The target is subtilisin inhibitor 1 from asterids, or possibly one domain of it: MAGEDNRAAELPQEPLPRSFDSLLGGNRGRKTWPEVVGMTGEEAKKQIEEESPGISVHIVPQNSFVTMDFRTNRVRVYVDSSGKVANAPKVG

The starting design is an 89-residue minibinder: SLKRRMLRAIRLLRRKMLRVVRANPGQMPEDKVKAHFNDALDTVENADFSSLPSEDLRYSFMDSIEDNLRNAFAGFKDEFDAALAEALQ

Predicted complex (target, then binder):
């Protein structure tokens, strides 16, 4: 069995727990959109806006400056150099 | 305290990432590295964790700082992940 173990029942479902959330013991209730990874930023923006009316979606190139604030009504969609969503967008 | 632990981890991560960027000249200016981390440090320093009334809001804040830093260093993903893991020990 090759490929990733993102299915039901084998490996622990996460990679190494090397994130700031380890400082709190790991409660992760943040809204995300993993299903849009690989879409164009524009397709992802449209889908997120349709699913969550009124949410502010910002398409952002990876490696760019963004403010470090946290907003409950905003989603940043990070796109790679080909304009494709590079990682799961999250509220923030 | 949680804030103190976050600030310490971010400072260590900054040091490690400056070393990575210095070892790979021409890919990312050191001033950009410092700006990303100084913005994160200022944001955490000024955060009022007592006004974040739930563990979920504190988690979301911390996760967003990490996400923003990770995406700023997308060209150094493996180095960033390793440095973060070390900084959290």
């Amino acid at each position: 069995m090759a490929g990733e173990d993102n299915r039901a029942a084998e490996l622990p479902q996460e990679p190494l727990p090397r994130s700031f959330d380890s400082l709190l013991g790991g409660n992760r209730g943040r809204k995300t959109w993993p299903e849009v990874v690989g879409m164009t930023g524009e397709e992802a923006k449209k889908q997120i806006e349709e699913e969550s009316p009124g949410i502010s979606v910002h398409i952002v190139p990876q490696n760019s400056f963004v403010t470090m604030d946290f907003r409950t009504n905003r989603v940043r969609v990070y796109v790679d150099s080909s304009g494709k969503v590079a990682n799961a967008p999250k509220v923030g | 305290s949680l804030k103190r632990r976050m600030l310490r981890a971010i400072r260590l991560l900054r040091r490690k990432m400056l070393r990575v960027v210095r070892a790979n000249p021409g890919q990312m200016p050191e001033d950009k590295v410092k700006a990303h981390f100084n913005d994160a440090l200022d944001t955490v320093e000024n955060a009022d964790f007592s006004s974040l009334p739930s563990e979920d809001l504190r988690y979301s804040f911390m996760d967003s700082i990490e996400d923003n830093l990770r995406n700023a260093f997308a060209g150094f993903k493996d180095e960033f992940d390793a440095a973060l893991a070390e900084a959290l020990q």

The site of interest on the target centres on a loop running from Q62 to T72, which mixes polar residues with the hydrophobic F65, V66, M68 and F70. Strand residues R76 and Y78 and loop residues K31, N87 and K90 to G92 complete it. Every structure and binding effect described here is computed, and none has been measured.

The starting design has no reliably predicted position on the target. It is the first incumbent, the best design so far, on which each new substitution is made and against which it is judged.

N68->Y is predicted to bind worse. It replaces a small amide in the binder's third helix with a large aromatic ring. Neither version settles on the target, so there are no dependable contacts to explain the loss.

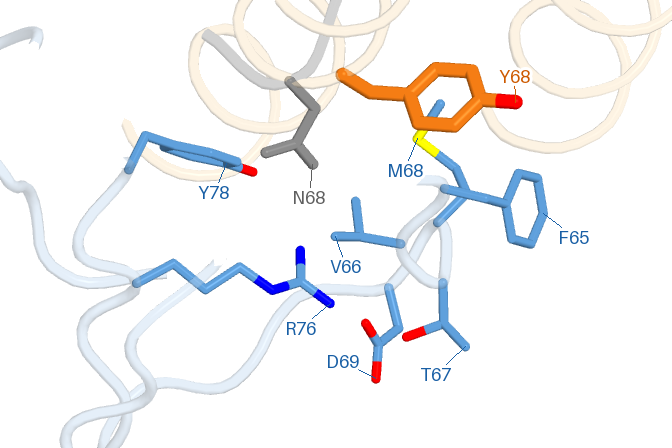
N68->Y near target residues including F65, M68 and Y78, with the old side chain in gray, the new one in orange and the target's residues in blue. Only one of the repeated predictions is pictured each time, with dashes for its possible hydrogen bonds; the text goes by what most predictions agree on, which may be fewer bonds.

For the R58->L variant, the computed verdict is detrimental. The third helix trades a positive charge for a hydrophobic side chain, and the binder's placement stays uncertain.

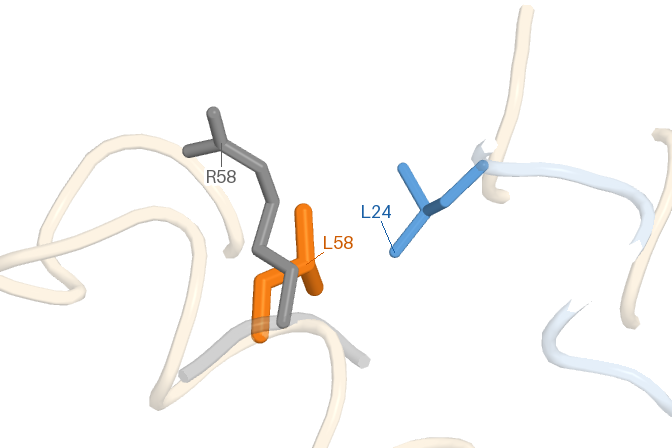
R58->L with the target's L24.

S64->A is expected to weaken the complex. Alanine generally suits a helix, but removing this hydroxyl from the third helix yields no well-defined interface.

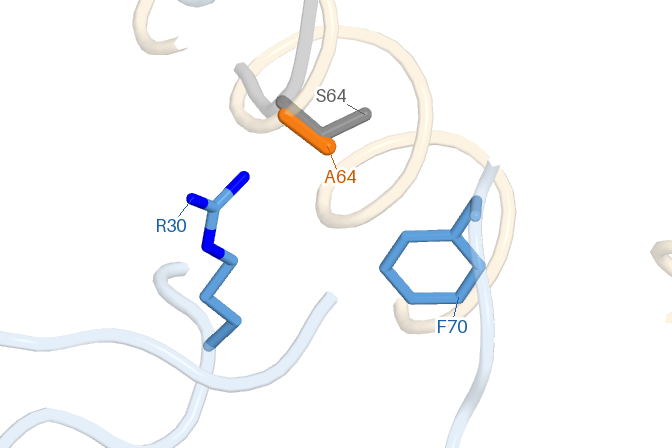
S64->A with the target's R30 and F70.

The S60->F variant is dropped, with poorer predicted binding. A ring in place of serine offers more hydrophobic surface on the same helix, yet the binder still finds no clear seat.

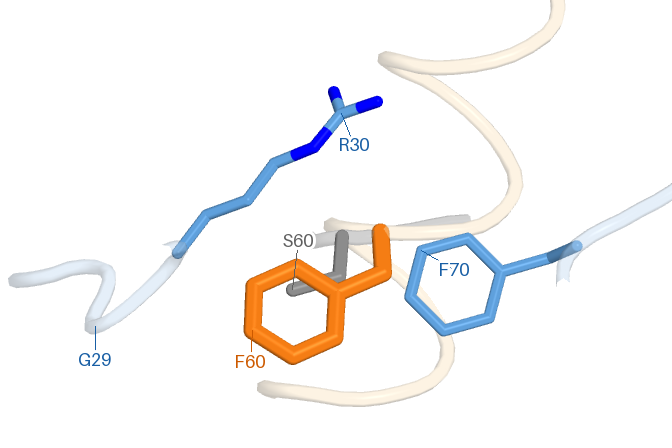
S60->F with the target's G29, R30 and F70.

Introduced into this binder, D39->K is a predicted setback. It reverses a charge on the second helix, and the docking remains too uncertain to say why that hurts.

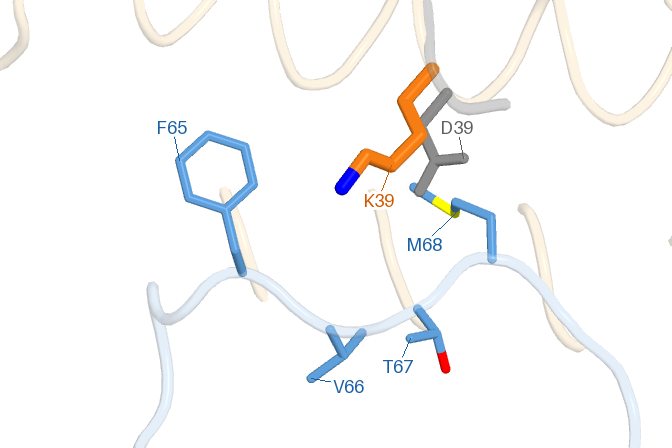
D39->K beside target residues F65 to M68.

The call on A72->K is weaker modelled binding. A long, charged side chain replaces a methyl group late in the third helix, again without a trustworthy arrangement of the two proteins.

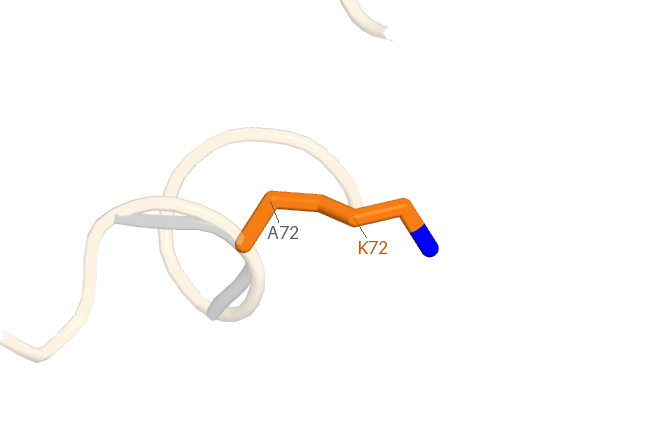
A72->K, with the old binder laid onto the new pose and no target residue near enough to draw.

For I65->V, the prediction is unfavorable. This third-helix side chain loses one carbon, the binder remains unplaced, and the starting design is still the incumbent.

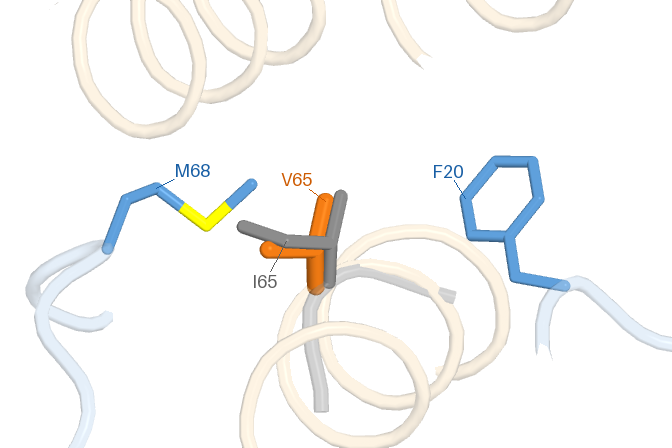
I65->V with the target's F20 and M68.

Y59->N is expected to strengthen the complex greatly. The binder now has a definite position, in which N59, on its third helix, hydrogen-bonds to the backbone of the target's L24 and G26 and rests against L24 and N27. A compact amide may reach backbone groups where a tyrosine ring would not fit. This design becomes the incumbent.

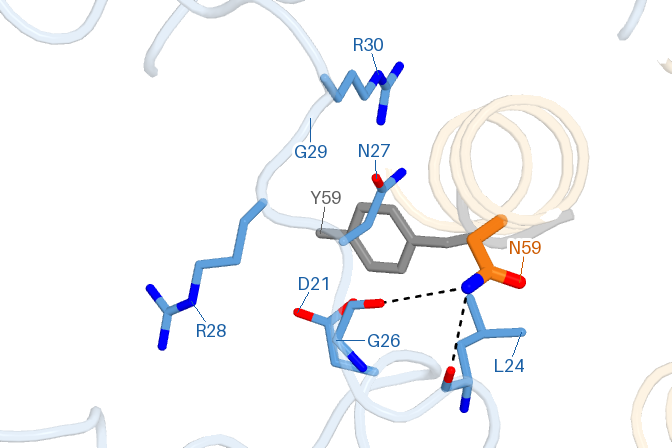
Y59->N with target residues including L24, G26 and N27.

The K32->E variant is set aside, as it is predicted to bind far worse. In the binder's second helix, K32 donates a hydrogen bond to the backbone of target N63. Glutamate is shorter and cannot donate that bond, and it only grazes N63. The binder also loses its L2 contact with target L23 and its S60 hydrogen bond to target N27.

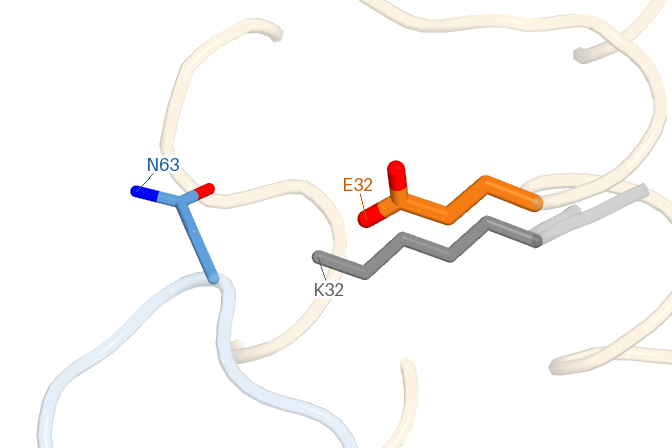
K32->E with the target's N63.

I10->L is a neutral change for predicted binding. Both side chains lie against the target's F20 from the binder's first helix, so this contact seems indifferent to where the chain branches. The incumbent keeps isoleucine.

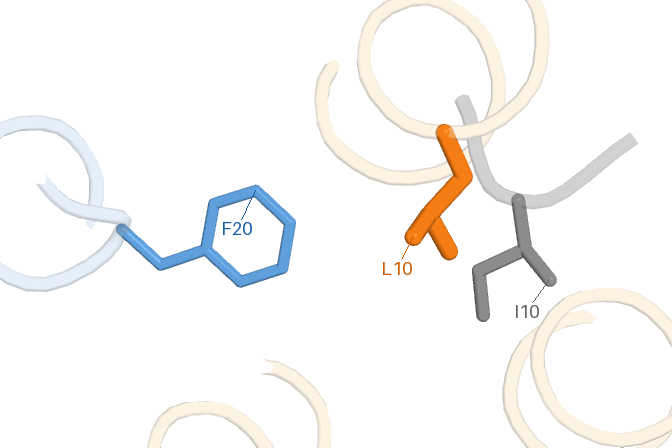
I10->L with the target's F20.

For A47->F, the computed call is better. Neither residue at this binder loop position makes lasting contact with the target, but the pose shifts. Binder M28, K32 and V33 gather around target F65, while binder L2 leaves target L23 and L24, and binder M6 leaves target F20. The benefit appears indirect, perhaps arising from changed packing within the binder. The new incumbent carries Y59->N + A47->F.

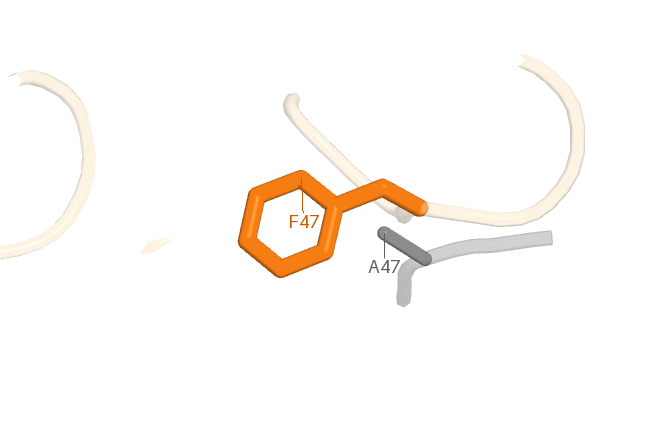
A47->F, with no target residue close enough to draw.

The modelled verdict on S60->K is strongly detrimental. Serine sits against the target's F70, and lysine keeps that contact while also reaching V91. The binder moves, bringing its first helix back against target F20, L23 and L24. More contacts need not mean a better fit. Since phenylalanine also fared worse here, albeit in an unplaced binder, the position may favor a small residue.

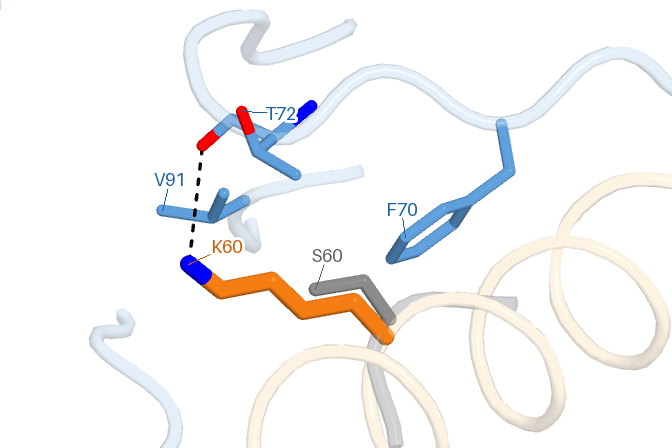
S60->K with the target's F70, T72 and V91, the old binder laid onto the new pose.

A72->G is expected to weaken the complex. The alanine's methyl group leans on target F65, whereas glycine only brushes N63, S64 and F65. The pose shifts and binder F73 meets F65, without making up the difference. Glycine removes packing surface and tends to loosen helices. Given the earlier lysine result, a small hydrophobic side chain seems to suit this spot.

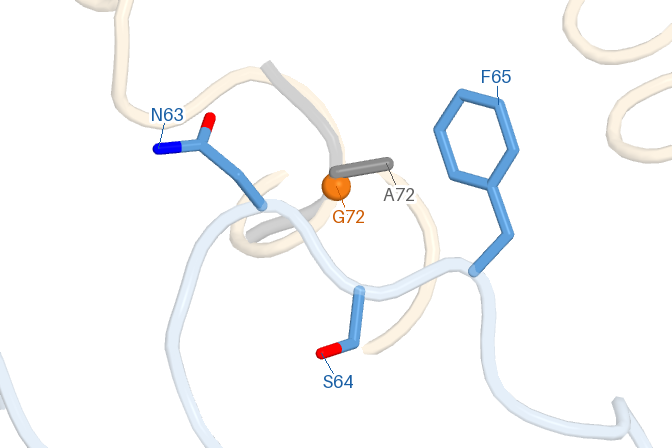
A72->G with the target's N63, S64 and F65, the old binder laid onto the new pose.

The K32->H variant is discarded, with far poorer predicted binding. In the current incumbent, K32 lies along target F65, while histidine makes only a glancing contact with N63. As the binder shifts, its M28 and V33 also leave F65 and its N68 loses a hydrogen bond to target R76. New bonds from binder H36 and D39 to the target backbone do not compensate. Both histidine and glutamate lack lysine's reach and dependable positive charge, which may explain both losses.

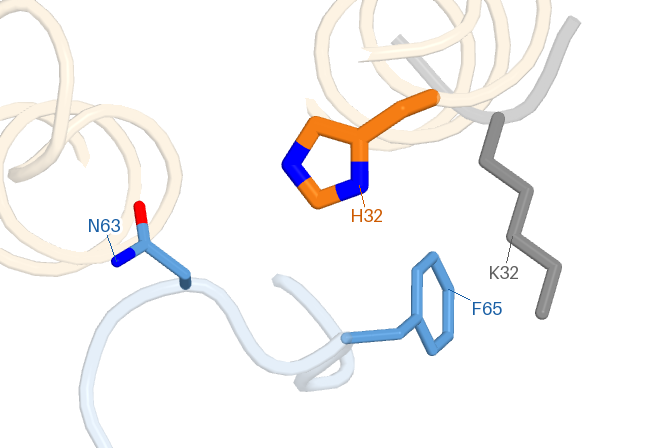
K32->H with the target's N63 and F65.

Introduced into the second helix, D31->S is a large predicted setback. D31 has no persistent contact with the target, yet without it the binder no longer docks with any certainty. The contacts do not explain this, though the aspartate might help stabilize the start of its helix.

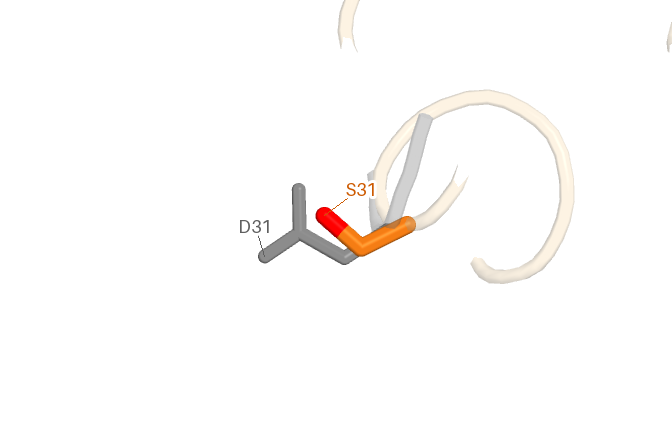
D31->S, with the variant laid onto the earlier design's pose and no target residue near enough to draw.

H36->F is called as an improvement in computed binding. From the binder's second helix, both rings nestle against the target's F65, V66 and M68. The partners are unchanged, so the gain probably comes from chemistry: phenylalanine fills a hydrophobic patch without burying histidine's polar nitrogens. The incumbent now carries Y59->N + A47->F + H36->F.

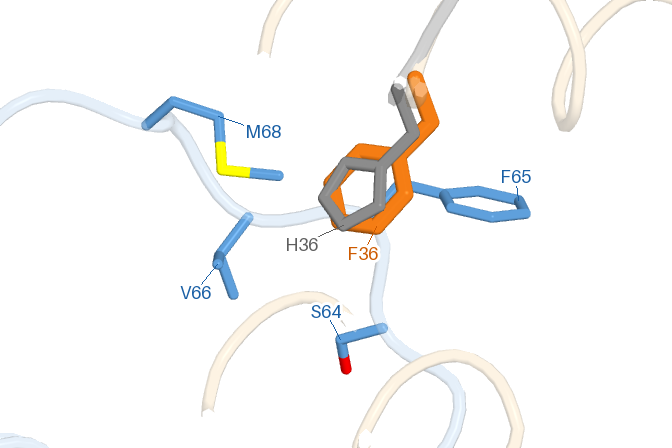
H36->F with the target's S64, F65, V66 and M68.

For F61->L, the predicted effect is inconsequential. Leucine keeps the third helix's contact with target F70, suggesting that an aromatic ring is not essential. Binder P29 and L57 pick up target F65 and F70 respectively, and binder T43 trades packing against target M68 for a bond to its backbone. Binder N68 loses its bond to target R76. The changes seem to cancel, and F61 stays.

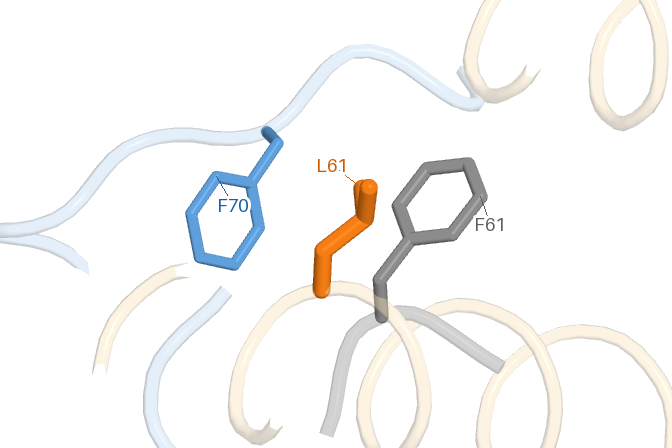
F61->L with the target's F70.

A74->L is expected to weaken the complex sharply. In the loop after the binder's third helix, alanine touches target Q62 and uses its backbone to hydrogen-bond to target N63. Leucine keeps the touch but loses the bond. The binder's D67 and N71 lose their bonds to target N87 and Q62, and its V33 leaves target F65. Binder D63 gains a salt bridge to target R30 and contact with K90, but nears the like-charged D21. The extra bulk probably disturbs a closely fitted polar network.

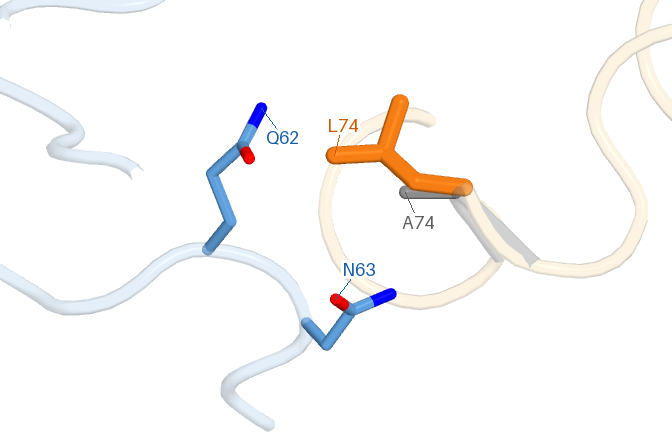
A74->L with the target's Q62 and N63, the old binder laid onto the new pose.

The N71->E variant brings no predicted gain or loss. Glutamate preserves this third-helix position's hydrogen bonds to target Q62 and N87, its backbone pairing with N63 and its contact with Y78. Elsewhere, binder S60 and D63 make new contacts around target N27 and R30, while binder D67, N68 and L69 lose interactions with target N87, Y78 and M68 respectively. The exchange appears even, and N71 is retained.

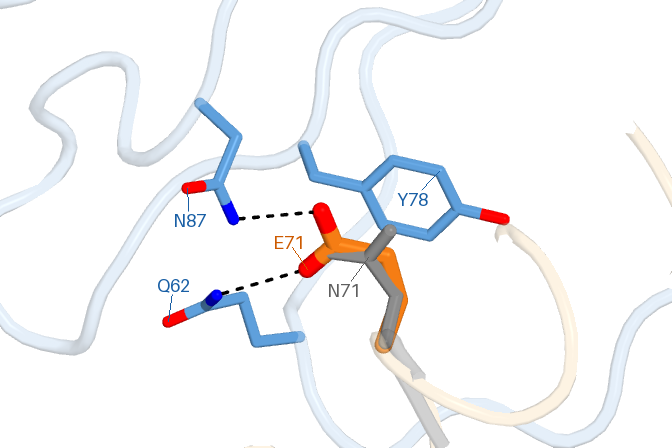
N71->E with the target's Q62, Y78 and N87, the old binder laid onto the new pose.

The best design overall is Y59->N + A47->F + H36->F, which has a confidently modelled interface and is predicted to bind far better than the start: SLKRRMLRAIRLLRRKMLRVVRANPGQMPEDKVKAFFNDALDTVENFDFSSLPSEDLRNSFMDSIEDNLRNAFAGFKDEFDAALAEALQ

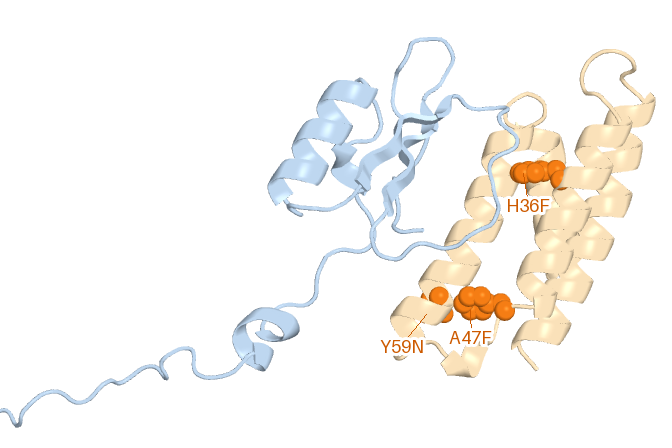
The whole final complex, with the target in pale blue, the binder in pale orange and side chains that differ from the start as orange spheres.

The predictions favor a binder that covers the hydrophobic side chains of the target's loop. Target F65 is met by binder M28, K32, V33, F36 and A72, and target M68 by binder F36, D39, A40, T43, I65, N68 and L69. Target F70 lies against binder S60, F61 and S64. Here the preferences are for phenylalanine over histidine at 36, a long lysine at 32, small side chains at 60 and 72, and a sizeable hydrophobe at 61, where leucine also serves.

Polar contacts border that core. Binder N68 hydrogen-bonds to target R76 and Y78, and position 71, as asparagine or glutamate, bonds to target Q62 and N87. The backbones of binder N71, A74 and G75 engage target N63. Binder D56 and D67 form salt bridges with target K31 and K90, suggesting that acidic residues suit those edges.

The predictions also favor keeping binder N59, F47 and D31, although none makes steady contact with the target in the final complex. They argue against bulk at 60 or 74, glycine or lysine at 72, glutamate or histidine at 32, and serine at 31.